Our target was a HIT domain-containing protein from an unclassified Frankia, and the sequence may cover just one domain of it.

Target sequence: MRRYAGSVAFTPLNPATRGHTLVVPNRHHEGIWDVDRSTWQGLMGVVHLVAGKLRQELRPDGINIIQSTGEAATQTMFHLHVHLVPRYAGDAMGPIWPTREVHRASP

The site combined strands and loops, and the binder set against it was a nanobody of 120 residues.

Starting sequence: QVQLVESGGGLVQPGGSLRLSCAASGFTFSKVAMSWVRQAPGEGFEWVSSILPLGVVFDGDSAKGRFTTSRDDAKNTLYLQMSNLQPEDTGVYYCATIDFSTPSGGFGSWGQGTQVTVSS

Computed backbone of the complex, before any changes:
Amino acid sequence: MRRYAGSVAFTPLNPATRGHTLVVPNRHHEGIWDVDRSTWQGLMGVVHLVAGKLRQELRPDGINIIQSTGEAATQTMFHLHVHLVPRYAGDAMGPIWPTREVHRASP
Amino acid sequence: QVQLVESGGGLVQPGGSLRLSCAASGFTFSKVAMSWVRQAPGEGFEWVSSILPLGVVFDGDSAKGRFTTSRDDAKNTLYLQMSNLQPEDTGVYYCATIDFSTPSGGFGSWGQGTQVTVSS
């Protein structure tokens, strides 16, 4: 757990992968629609910094940076939060995109 | 096993004060974000406040200026200090864990709730 300028970073209760980290602004916003640009920029600065630390400490094969706003994007916790999810070959977190979904449009 | 037990509810007159407690066990309390949520009779749940690890607090509209949320990690206890209570604050008050484990997040475990009744 660590404080950053304008944000706090901590581990979720049930991490998706080793090193899964949340970054949350110090002021309440529900999602991207109601956060001001300056707060969003500060938040993304912290996210970038934390991603660098995760790369150095854990040497993941990749990373997903995920923010979900609204029920259609599966948001059920209306506190603006950004997931940093380190990715490893064969990890338990599958693809974040539909598999071959674009092929349903080809005859 | 996660357990959350609320206490401190009761009957108060308008303008009165109450302090609610939520005793937590079965998890590392200091590492978990928590919320207070309330439900008035015949209504849905209303988010009251949340508190993150390291003590960052978010207040809902109903809490701003009147309610103070705090945590005592040494005692595994979440608190809600309510002041200037009004009849519209009547309801059952629950504490809940916040589960940020999926991109969607959500409330995890809930207590049984404590009744707050504000009437003349």

Every structure and binding outcome here was predicted by computation, and none came from an assay. Residues are numbered sequentially along each chain, with no antibody scheme.

On the target, the strands carried the hydrophobic V8, F10, L22 and V24, along with R2, R3 and H83. The loops supplied L13, N14, M77 and several more histidines. The starting binder reached this surface mainly through CDR2 and CDR3. A script then chose mutations, applying them each time to the best design so far, which we will call the parent.

## Design 1: position 107

Relative to the starting nanobody, F107Y was predicted to bind better. This CDR3 residue rested against target M77 with either ring, so the contacts did not reveal what the added hydroxyl contributed. F107Y was carried forward.

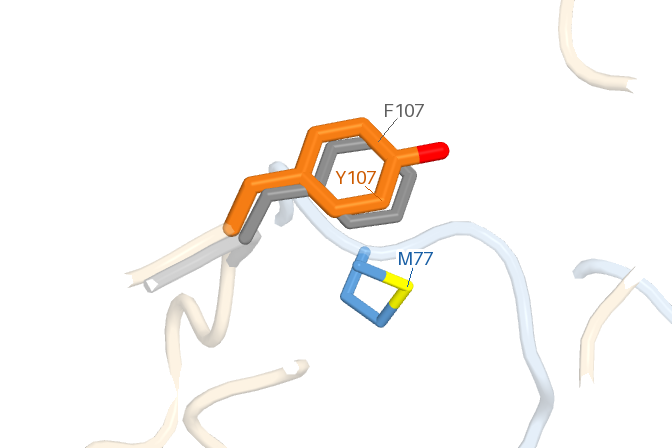
F107Y is shown beside target M77, with the old side chain in gray, the new one in orange and the target in blue. Throughout, dashed lines are the polar contacts of just the one model drawn; the text goes by what most predictions agree on, which may be fewer bonds.

## Design 2: positions 58 and 105

Upon F58V/G105H, the complex was predicted to form far less readily. In CDR2, F58 had covered target V24, R27, H28 and H79, whereas valine reached only the histidines. Binder W47 and S50 also lost hold of H79. In CDR3, H105 merely grazed the target where glycine had made a backbone hydrogen bond to target T76. Either mutation could have been costly, and the parent stayed.

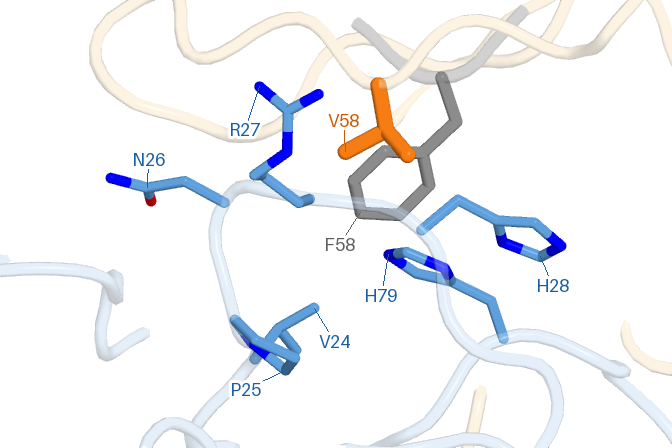
F58V is shown with target V24, R27, H28 and H79.

## Design 3: positions 101 and 106

The S101F/G106L variant was set against the parent, and its computed binding was far inferior. Serine had touched target P12 and hydrogen-bonded to the N14 backbone, while phenylalanine only brushed H83. Leucine gave up the glycine's backbone hydrogen bond to target T76, and binder Y107 left target M77. The added bulk may have unseated CDR3.

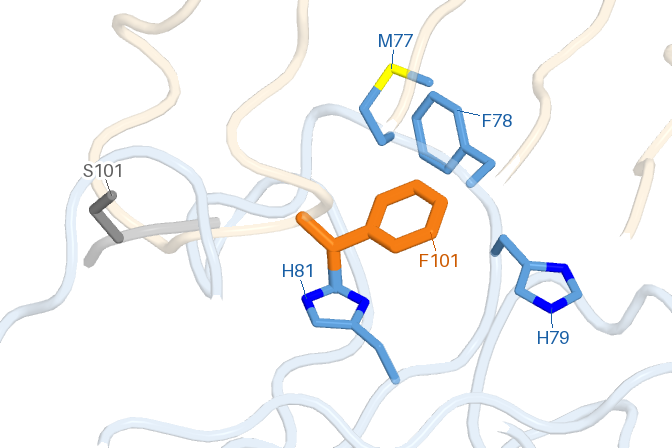
S101F is shown with the old binder laid onto the new pose, near target M77, F78, H79 and H81.

## Design 4: positions 50 and 101

Relative to the parent, S50Y/S101H was expected to bind much worse. Tyrosine in CDR2 lay against target M77 and H79 but lacked the serine's hydrogen bond to H79. Binder H101 made only glancing contacts, with no bond to the target N14 backbone. Perhaps neither ring could place a polar group where a short serine had.

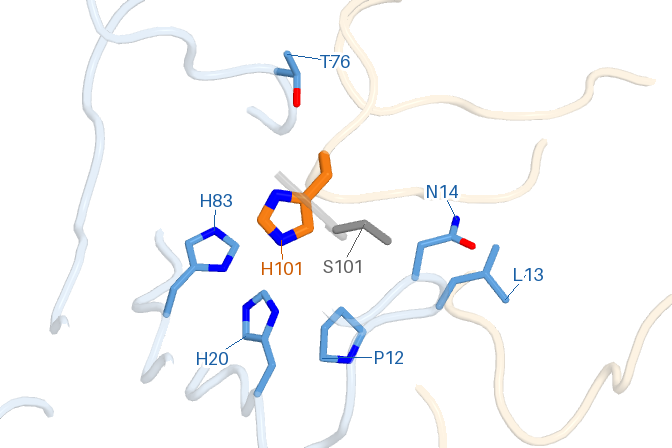
S101H is shown with target P12, N14, H20 and H83.

## Design 5: positions 32 and 104

Upon V32I/S104T, the modelled complex formed about as readily as before. Isoleucine in CDR1 met target L13 just as valine had, and threonine in CDR3 gave up only a faint touch on target T76. These conservative mutations apparently changed little, and neither was kept.

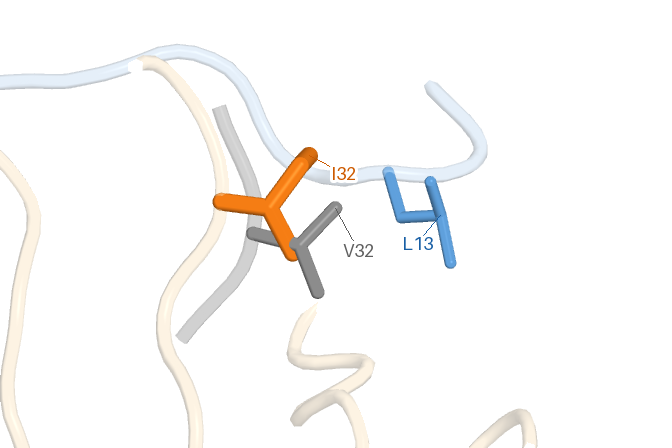
V32I is shown beside target L13.

## Design 6: positions 54 and 101

When L54P/S101G was compared with the parent, its predicted binding was far inferior. Leucine in CDR2 had spanned target M1, R2, R3 and V8. Proline kept the backbone hydrogen bond to R3 but covered only R3 and V8. Glycine, having no side chain, lost the serine's hold on target P12 and N14. Both loops shed contacts, so we could not assign the loss to one.

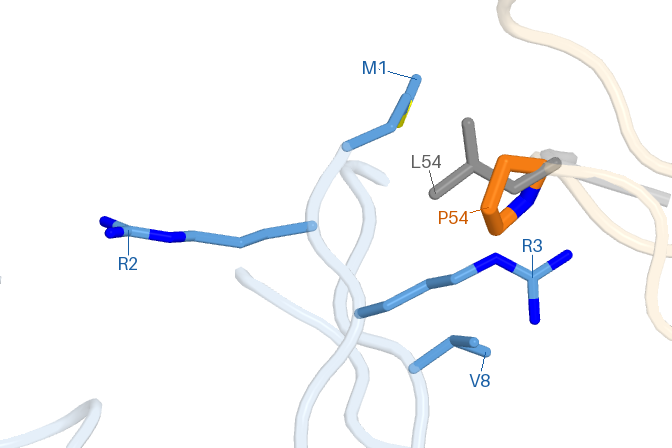
L54P is shown with target M1, R2, R3 and V8.

## Design 7: position 30

S30G was predicted to bind about the same as the parent. This CDR1 position only skimmed target M1 before and after, which probably explained the tolerance. Binder V32 slipped off target L13 at no evident cost, and the parent was retained.

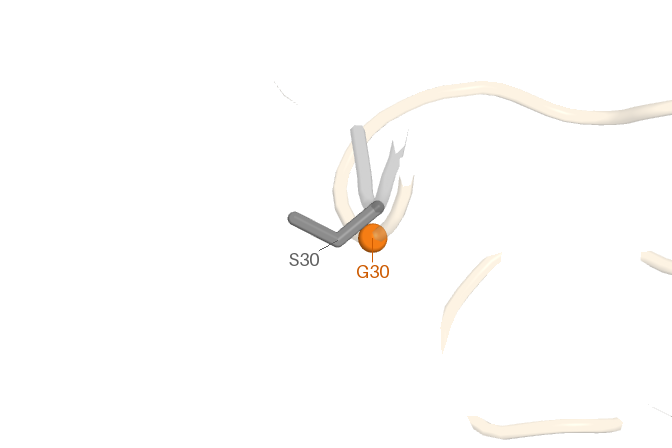
S30G is shown with no target residue close enough to be drawn.

## Design 8: positions 55 and 102

Upon G55D/T102P, the complex was expected to form more readily. Direct contacts explained little: D55 had no stable partner, and P102 lightly touched target T74 and H83, although binder F100 gained target H79. Proline might have stiffened CDR3 in a useful shape, or aspartate might have complemented the positive charge around target R3. The pair went forward together.

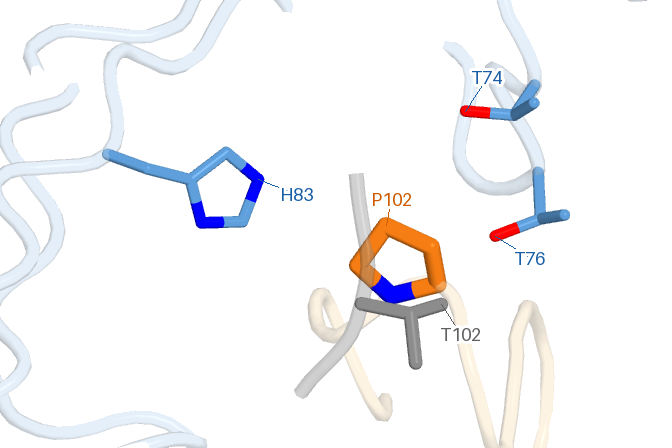
T102P is shown with target T74, T76 and H83.

## Design 9: positions 99 and 105

The D99E/G105R variant was set against this new parent, and its computed binding was superior. Aspartate in CDR3 had already touched target L13 and hydrogen-bonded to N14. Glutamate, one carbon longer, kept both interactions, lay against N14 and bonded to its backbone too. Binder R105 only grazed target T76, as glycine had. The extra reach at 99 was a plausible cause, though it was not tested alone. Both mutations entered the parent.

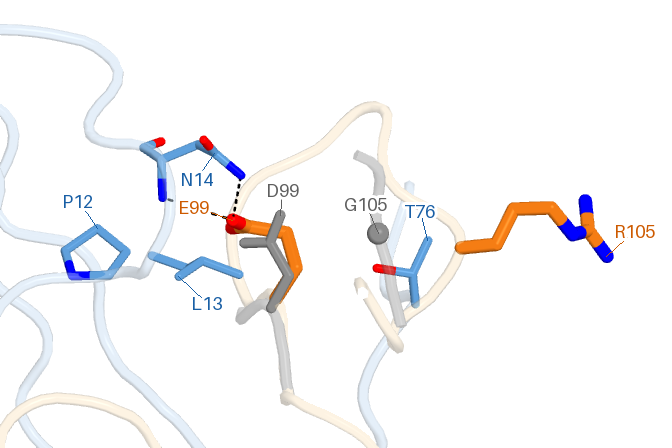
D99E/G105R is shown with target P12, L13, N14 and T76.

## Design 10: positions 50 and 100

Relative to the parent, S50N/F100S was predicted to bind far worse. Asparagine preserved the hydrogen bond to target H79. In CDR3, however, F100 had nestled among target F10, L22, M77 and H81, and serine retained only M77 while adding a backbone hydrogen bond to H83. Emptying that largely hydrophobic pocket seemed the likelier problem.

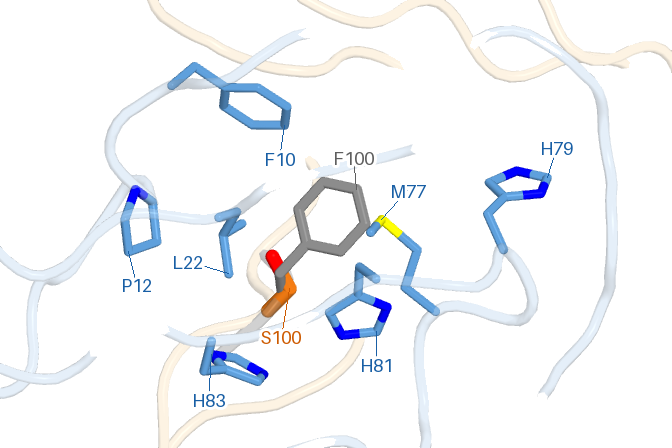
F100S is shown with target F10, L22, M77, H81 and H83.

## Design 11: positions 54 and 99

Upon L54R/E99D, the modelled complex formed much less readily. Arginine kept the backbone hydrogen bond to target R3, but lost the leucine's packing and brought a positive charge close to that of R3. Aspartate was left with a marginal touch on target N14. Charge repulsion and shorter reach may both have contributed.

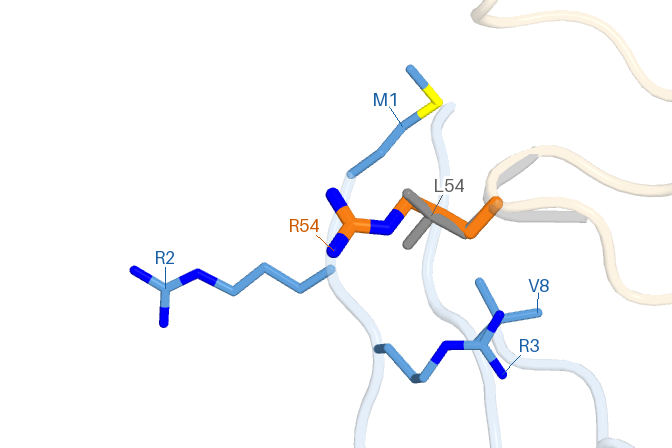
L54R is shown with target M1, R2, R3 and V8.

## Design 12: position 54

L54E alone was compared with the parent, and its predicted binding was inferior. We might have expected an acid to suit the target's arginines, yet no salt bridge appeared. Glutamate held on to target R3 and V8 and lost M1 and R2. This suggested that the patch valued the leucine's nonpolar fit above an opposite charge.

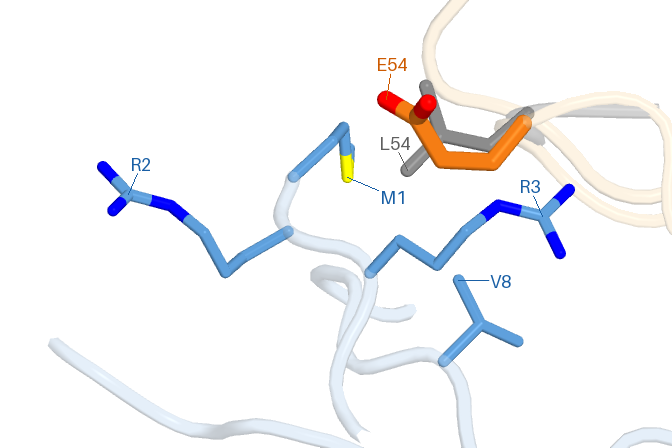
L54E is shown with target M1, R2, R3 and V8.

## Design 13: positions 50 and 102

S50D/P102I was expected to bind far worse than the parent. Aspartate still hydrogen-bonded to target H79, and isoleucine actually made fuller contact, with target H20, H83 and M93. Meanwhile, binder E99 lost part of its grip on target N14. Removing the proline may have shifted CDR3, or a charge at 50 may have been costly to bury.

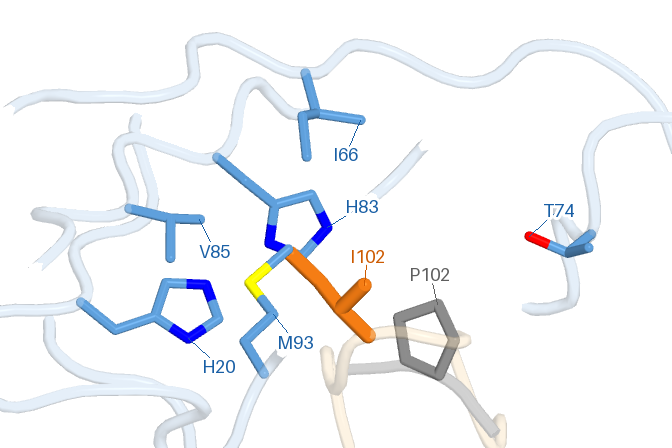
P102I is shown with target H20, T74, H83 and M93.

## Design 14: positions 100 and 101

Upon F100L/S101N, the complex was predicted to form far less readily. Leucine still met target F10, L22, M77 and H81, and asparagine still bonded to the target N14 backbone, so their contacts hardly explained the drop. Binder E99 did lose its own bond to that backbone. Possibly leucine reached the pocket's walls without filling it as a ring did.

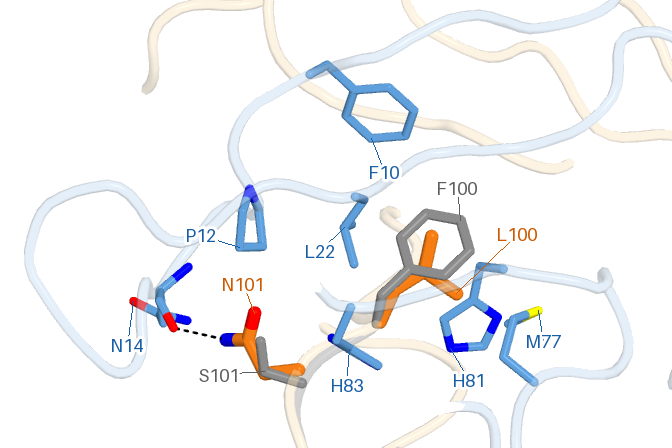
F100L/S101N is shown with target F10, P12, N14, L22, M77 and H81.

## Design 15: positions 98 and 99

Set against the parent, I98H/E99Y had far inferior computed binding. Histidine stayed on target M77, but offered that nonpolar side chain a more polar neighbor. Tyrosine lay along target L13 and N14 without the glutamate's hydrogen bonds. Binder W47, S50 and Y107 also lost packing, hinting at a wider disturbance.

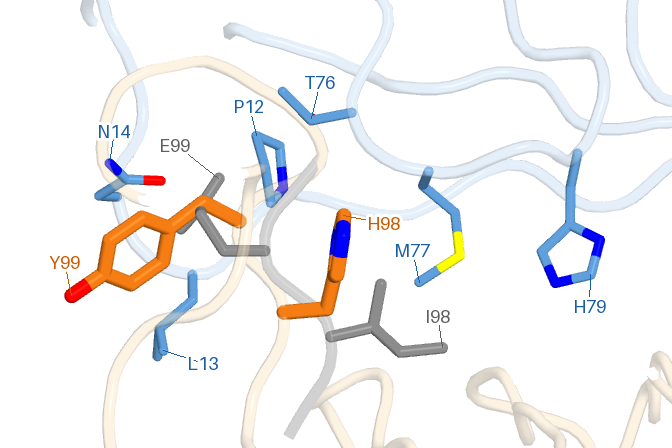
I98H/E99Y is shown with target L13, N14, M77 and H79.

## Design 16: positions 53 and 54

Relative to the parent, P53I/L54F was predicted to bind worse. Isoleucine kept target M1 and F10 and added V8, while phenylalanine retained all of the leucine's partners. Nearby, though, binder L52 came away from target F10. Extra bulk, or the loss of the proline's rigidity, may have altered how CDR2 sat.

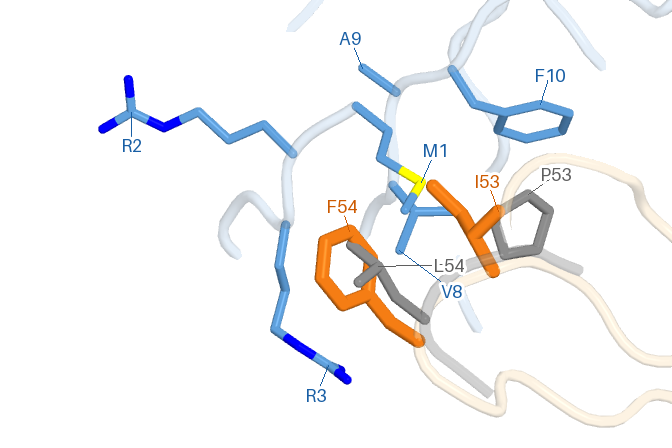
P53I/L54F is shown with target M1, R2, R3, V8 and F10.

## Design 17: isoleucine at 100

Upon F100I alone, the modelled complex formed much less readily. Isoleucine touched the same pocket residues as phenylalanine, but binder V32 left target L13 and binder E99 loosened on target N14. Hydrophobicity alone was apparently insufficient, and the flat aromatic ring probably helped seat the surrounding loop.

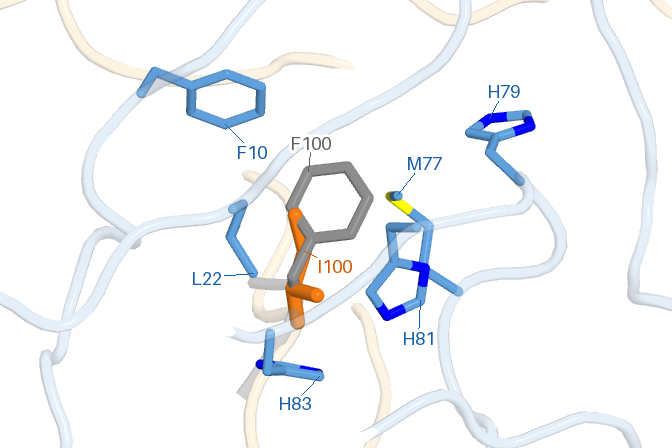
F100I is shown with target F10, L22, M77 and H81.

## Design 18: serine at 100

F100S on its own was set against the parent, and its predicted binding was far inferior. Serine abandoned the pocket and touched only target P12, while binder E99 and Y107 lost contacts as well. This mutation was thus enough for a large loss, which left the effect of its earlier companion, S50N, unresolved.

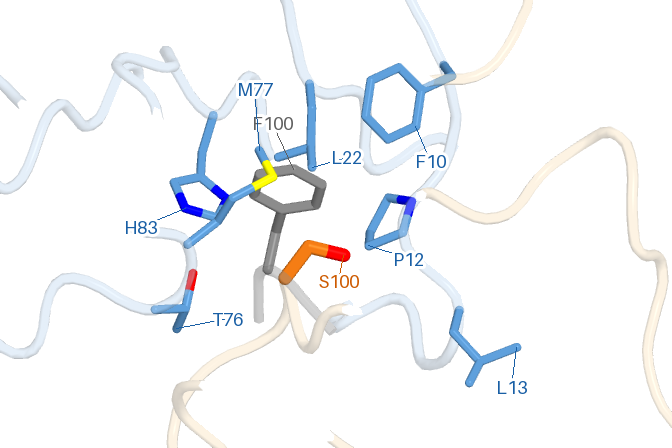
F100S is shown with target F10, P12, L22 and M77.

## Design 19: positions 58 and 99

F58M/E99D was expected to bind worse than the parent. Methionine, like valine earlier, kept target H28 and H79 but lost V24 and R27. Aspartate touched target L13 without hydrogen-bonding to N14. Narrower coverage at 58 and shorter reach at 99 were both plausible causes, and the parent stayed.

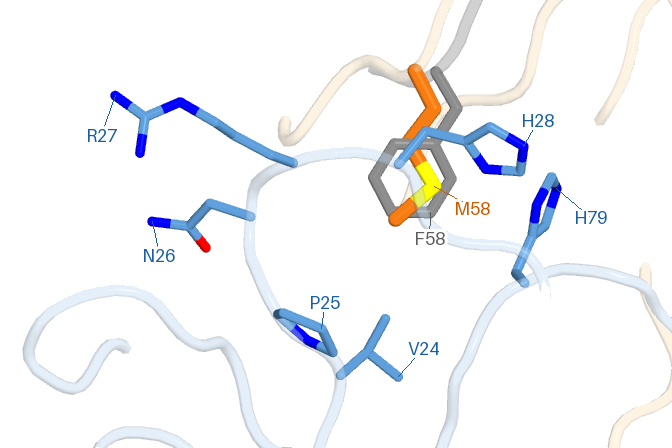
F58M is shown with target V24, R27, H28 and H79.

## What the predictions favored

The best overall was design 9, which carried G55D/D99E/T102P/G105R/F107Y. It was predicted to bind far better than the starting nanobody, and its interface was modelled with confidence.

Final sequence: QVQLVESGGGLVQPGGSLRLSCAASGFTFSKVAMSWVRQAPGEGFEWVSSILPLDVVFDGDSAKGRFTTSRDDAKNTLYLQMSNLQPEDTGVYYCATIEFSPPSRGYGSWGQGTQVTVSS

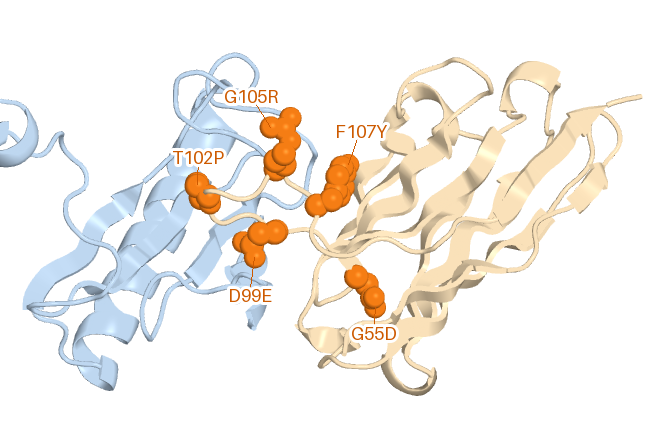
The whole final complex is shown with the target in pale blue, the binder in pale orange and the side chains that differ from the start as orange spheres.

So what did this target want from a binder? Most clearly, the predictions favored phenylalanine at binder position 100, in the pocket formed by target F10, L22, M77 and H81. In CDR2 they favored leucine at 54, lying across target M1, R2, R3 and V8. Single mutations supported both preferences.

Paired mutations gave more tentative support to the binder's aromatic F58 over target V24, R27, H28 and H79, and to its small S50 hydrogen-bonding to H79. They also pointed to a long acid at 99 and a serine at 101, both bonding to target N14. Around these, binder W47, L52, P53, V56 and I98 supplied nonpolar packing, and tyrosine was preferred to phenylalanine at 107, beside target M77. Binder D55, P102 and R105 arrived in improved pairs but made little direct contact.

The predictions argued against shrinking the rings at binder positions 100 and 58, putting a charge at 54, or crowding the small residues at 50 and 101. They favored closely fitted nonpolar side chains, flanked by polar ones of just the length to reach target N14 and H79.